Redesigning a minibinder against an LprI domain protein

The target is the lysozyme inhibitor LprI N-terminal domain-containing protein from Donghicola.

Target sequence: MTFRMGAVCAVCLAAFMTPATAEVSIEAVDTCLEQAFTAGTNPNECVDQAHQTCGTMPEDMHSASALCFTKAREDWGAGIAAQMDALKAKADDKIMSIAGIEVKYDILSSLLQCDRMEELNRLSDQSGELILRQKAGCESTASGLAYVRLVWRSRSLK

Starting minibinder sequence: NKKDKELLLAVALMIIAVFEQAPIEGEKVSEKEIEDRFKDHIDKFSEKEQKFLKSVIKKLVKIQDEDDPLEKIKAYKKKVKKKLSQ

Folding the sequences together gives this model.
Amino acid sequence: MTFRMGAVCAVCLAAFMTPATAEVSIEAVDTCLEQAFTAGTNPNECVDQAHQTCGTMPEDMHSASALCFTKAREDWGAGIAAQMDALKAKADDKIMSIAGIEVKYDILSSLLQCDRMEELNRLSDQSGELILRQKAGCESTASGLAYVRLVWRSRSLK
Amino acid sequence: NKKDKELLLAVALMIIAVFEQAPIEGEKVSEKEIEDRFKDHIDKFSEKEQKFLKSVIKKLVKIQDEDDPLEKIKAYKKKVKKKLSQ
Repeated sequence: MTFRMGAVCAVCLAAFMTPATAEVSIEAVDTCLEQAFTAGTNPNECVDQAHQTCGTMPEDMHSASALCFTKAREDWGAGIAAQMDALKAKADDKIMSIAGIEVKYDILSSLLQCDRMEELNRLSDQSGELILRQKAGCESTASGLAYVRLVWRSRSLK
Repeated sequence: NKKDKELLLAVALMIIAVFEQAPIEGEKVSEKEIEDRFKDHIDKFSEKEQKFLKSVIKKLVKIQDEDDPLEKIKAYKKKVKKKLSQ
């Protein structure tokens, strides 16, 4: 007599396929962006919201905050890649080329500014842990803002 | 300790991110360039940990000259995360 239905396990598997291990949930960011676009508020605040966990750690947790931001940057990178793929389905090659160039130079310019910020911070008495946290946060914010601009660009296209 | 592991992984991931970005920009990264960019962070680790980070840099320099470097960098990143999470 079989008492157990495999259907219960299959339903649980579908629920488990929605991971929450990312430091930045692109799904949550997209919801925030949609609300900001509809309300006409500043969509860049969605990056600050996504960074709240990494950015509000206590001062004795600079190392954990730095690691949090390096993982958040990876999550933004995955979001940018997915958004570029989605744009490819509805934009022609010329638009895709322009979008790719825009994202490339947006990120490059911002990362160079993060290098300058680190150089200035090394002239101070700040701890190496704090300097690393500030650099990691700067680079993750740069990637997040690049994501926001890409989503805005994508919404303008049909 | 926990802080040392977090810092080591954070620096390792930031180094890997430079090599992930470079192919998108059509650029290659030298071993010297990375060591110079991260010198002040690398120098604060123990001698064993510095050797580890230098081995990560050397592996990434080699990978960027191989076929499909982004896929191989992604696979190597998973190995680094796994090693440092133990």

All structures and outcomes described here are computed predictions, plausible but not confirmed by measurement.

Binder residue A10, in the first helix, rests against the target's A66 and L67. Is the predicted effect of A10Y on affinity enhancing, neutral or detrimental? Strongly detrimental. The binder can no longer be placed reliably on the target, probably because the helices approach too closely here to admit a tyrosine. The starting sequence remains the working design.

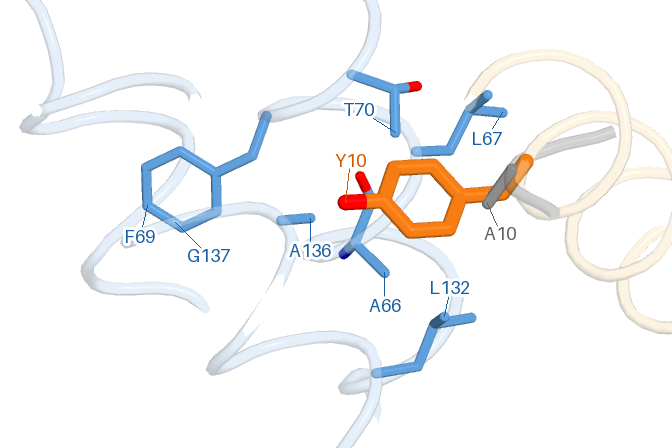
A10Y laid onto the earlier design's pose, with the old side chain in gray, the new one in orange and target residues including A66, L67 and T70 in blue. In every panel, a dashed line is a polar contact in that particular model; the discussion ignores those that don't recur across predictions.

One turn along, the binder's L13 touches target T70. Is modelled binding worse or better with L13Y? Far worse. No convincing bound arrangement emerges, so there are no new contacts to explain the loss, though a long, rigid ring may not fit where leucine does.

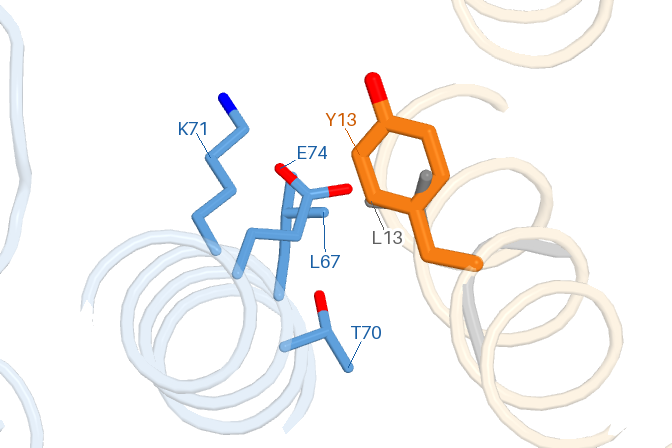
L13Y laid onto the earlier design's pose, beside target L67, T70, K71 and E74.

The binder's M14 lies among target T70, L132, K135 and A136. Is the M14L variant expected to be a poorer binder than the working design? Yes, a much poorer one, and its position on the target becomes uncertain. Both residues are hydrophobic, which suggests that shape matters: slender, flexible methionine may reach where branched leucine cannot.

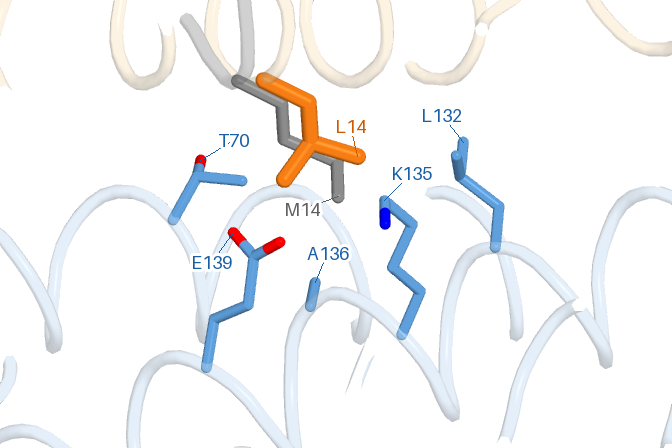
M14L among target T70, L132, K135, A136 and E139.

Farther along the first helix, binder E25 leans on target K104 and L108. Is E25I predicted to improve binding, or is it a liability? It improves binding. The isoleucine meets target I107 and L108, and the binder's Q21 and I24 also gain contact with I107. This hydrophobic patch probably suits a nonpolar side chain better than a carboxylate. E25I joins the working design.

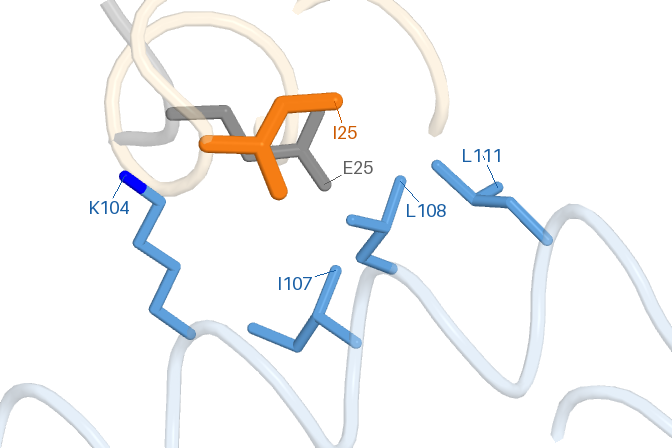
E25I with target K104, I107, L108 and L111.

Binder Q21 now touches target I107. Would Q21F tend to improve or spoil predicted binding? It tends to spoil it. The ring reaches target I107, L108 and L111, but binder I24 and I25 both lose contact with I107, while I25 picks up target K104. The phenylalanine may be displacing neighbors that already cover the patch well, and Q21 stays.

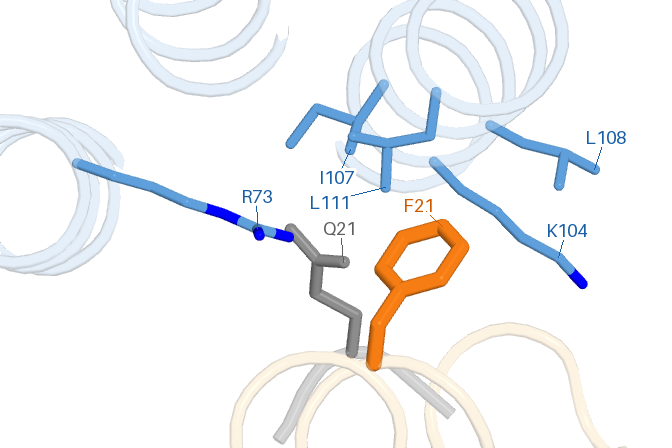
Q21F with target R73, K104, I107, L108 and L111.

In the binder's second helix, D40 lies against target R122 and forms a salt bridge with it. Does D40F enhance computed affinity, leave it alone or reduce it? It enhances it. The ring keeps contact with R122 and adds target G128 and I131, while binder H41 gains I131 and binder K44 gains G128. Broader packing apparently outweighs the lost charge pair, and D40F is carried forward.

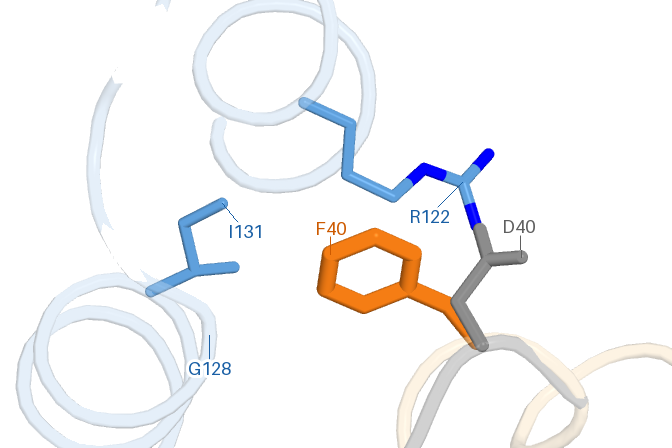
D40F with target R122, G128 and I131.

Next door, binder H41 hydrogen-bonds to target E118 and sits against I131 and L132. Is predicted binding worse or better with H41F? Neither; it is about the same. Phenylalanine touches those same target residues plus K135, and this packing may make up for the missing hydrogen bond. The working design keeps histidine.

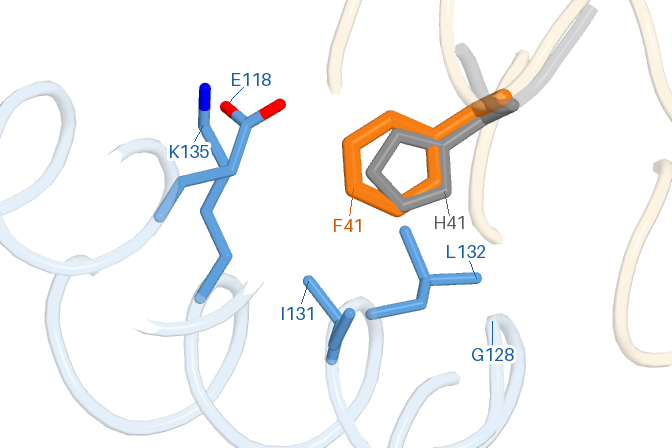
H41F with target E118, I131, L132 and K135.

On the same helix, binder R37 forms a salt bridge with target D115. Is the R37V variant modelled as a poorer binder than the working design? Yes, far poorer, with no dependable placement on the target. Valine is short and uncharged, so the likely cause is the loss of an anchoring charge pair, although its weaker preference for helices could contribute.

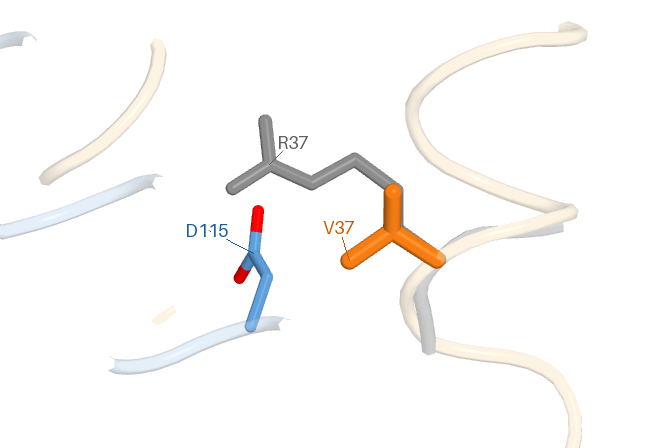
R37V laid onto the earlier design's pose, near target D115.

Back in the first helix, binder V11 contacts target L132. Should we expect V11I to improve binding, or to be a liability? Neither; it is about neutral. Isoleucine also touches L132, and its extra carbon seems to find no new partner. V11 stays.

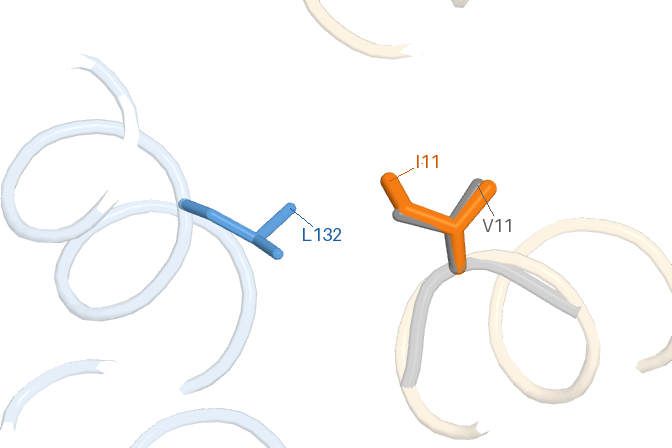
V11I beside target L132.

Binder A10 still sits against target A66 and L67. Does A10K tend to improve or spoil modelled binding? It spoils it badly, leaving no trustworthy picture of the complex. Lysine is flexible, but it is much larger than alanine and brings a charge into what appears to be a tight, nonpolar space.

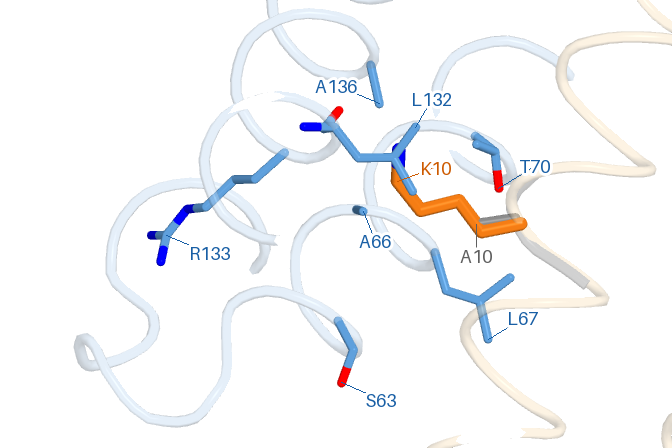
A10K laid onto the earlier design's pose, among target A66, L67, T70 and L132.

The binder's E6 touches target S63, A64 and L67, with hydrogen bonds to S63 and the backbone of A64. How would you classify the predicted effect of E6I on affinity: enhancing, neutral or detrimental? Detrimental. Isoleucine still meets S63 and L67, and binder F38 gains contact with target K135, but the hydrogen bonds and the A64 contact disappear. The new packing probably does not repay those losses.

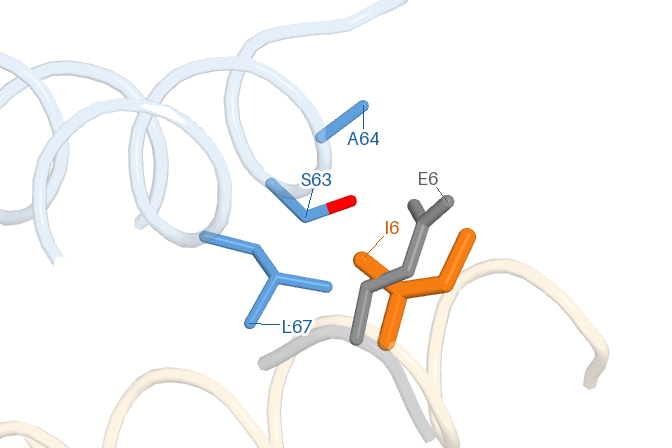
E6I with target S63, A64 and L67.

Return to binder H41, with its hydrogen bond to target E118 and its contacts with I131 and L132. Is computed binding worse or better with H41R? Far worse. Arginine gives up those partners and only grazes target G128 and E129. Binder K44 also loses G128, although binder F40 gains E118. Since phenylalanine is tolerated, this site seems to prefer a compact ring to a long, charged chain.

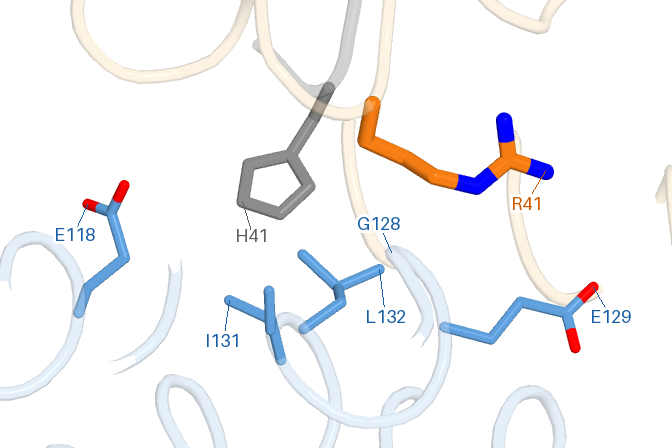
H41R with target E118, G128, E129, I131 and L132.

The change A10Y comes up again, replacing the binder alanine beside target A66 and L67, now with E25I and D40F present. Is this variant predicted to bind more poorly than the working design? Yes, much more poorly. The tyrosine lies against target S63 and L67, but the binder shifts, and its E6 loses both its packing against S63 and its hydrogen bonds. This supports the inference that position 10 has little room to spare.

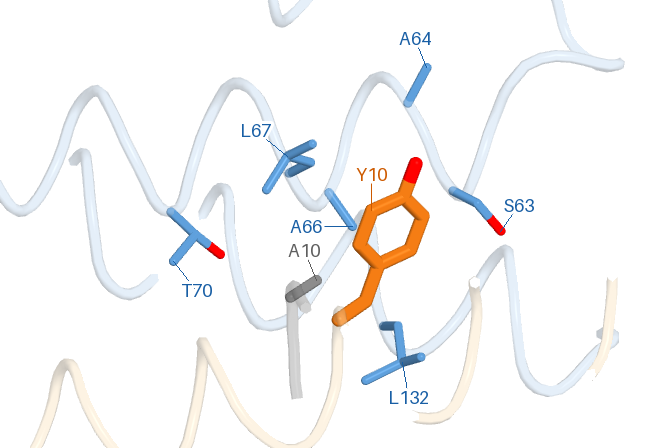
A10Y with target S63, A64, A66 and L67.

Another alanine in the binder's first helix, A17, touches target R73. Does A17F improve predicted binding, or is it a liability? Neither; it makes little difference. The ring keeps R73 and adds target L111 and E139, while binder Q21 gains contact with L111 but loses a hydrogen bond to R73. The gains and the loss may cancel, and A17 is retained.

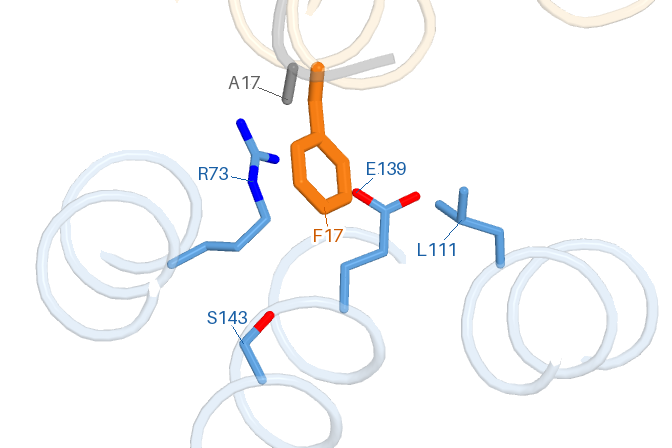
A17F with target R73, L111, E139 and S143.

Near the start of that helix, binder L7 contacts target S63 and E129. Would you expect L7F to improve or spoil binding? It is predicted to improve it. The ring settles against target G128, E129 and L132. Elsewhere, binder L13 gains target L67, and binder Q21 hydrogen-bonds to target S143. There are apparent costs: binder E6 loses its hydrogen bonds, binder A10 loses target A66, and binder E20 approaches the like-charged target E74. The new contacts seem to outweigh these, and L7F is kept.

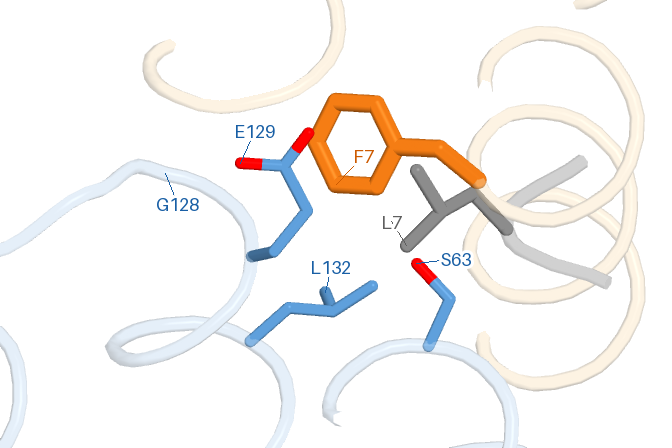
L7F with target S63, G128, E129 and L132.

The best design overall combines L7F, E25I and D40F. It is predicted to bind far better than the starting design, with a confidently modelled interface.

Final sequence: NKKDKEFLLAVALMIIAVFEQAPIIGEKVSEKEIEDRFKFHIDKFSEKEQKFLKSVIKKLVKIQDEDDPLEKIKAYKKKVKKKLSQ

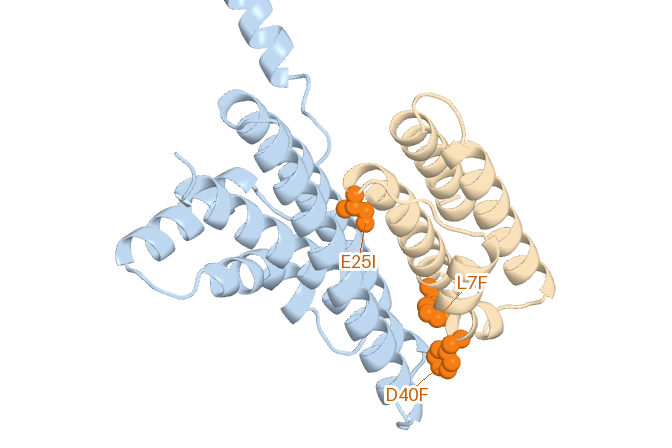
The final complex, with the target in pale blue, the binder in pale orange and the side chains changed by L7F, E25I and D40F as orange spheres.

The predictions favor a binder whose first helix fits closely against the target, with a small alanine at position 10 facing target L67, leucine at 13, and methionine at 14 reaching toward target T70, L132 and A136. They reward hydrophobic side chains at particular sites: phenylalanine at 7 beside target L132, isoleucine at 25 on target I107 and L108, and phenylalanine at 40 against target R122 and I131. They also favor keeping the binder's R37 paired with target D115, glutamate at 6, glutamine at 21, and a histidine or phenylalanine ring at 41.

They disfavor bulky or charged side chains at binder position 10, tyrosine at 13, leucine at 14 and arginine at 41. Added hydrophobicity is no general remedy: the replacements tried at 11 and 17 bring no clear predicted gain, and those at 6, 21 and 37 weaken modelled binding.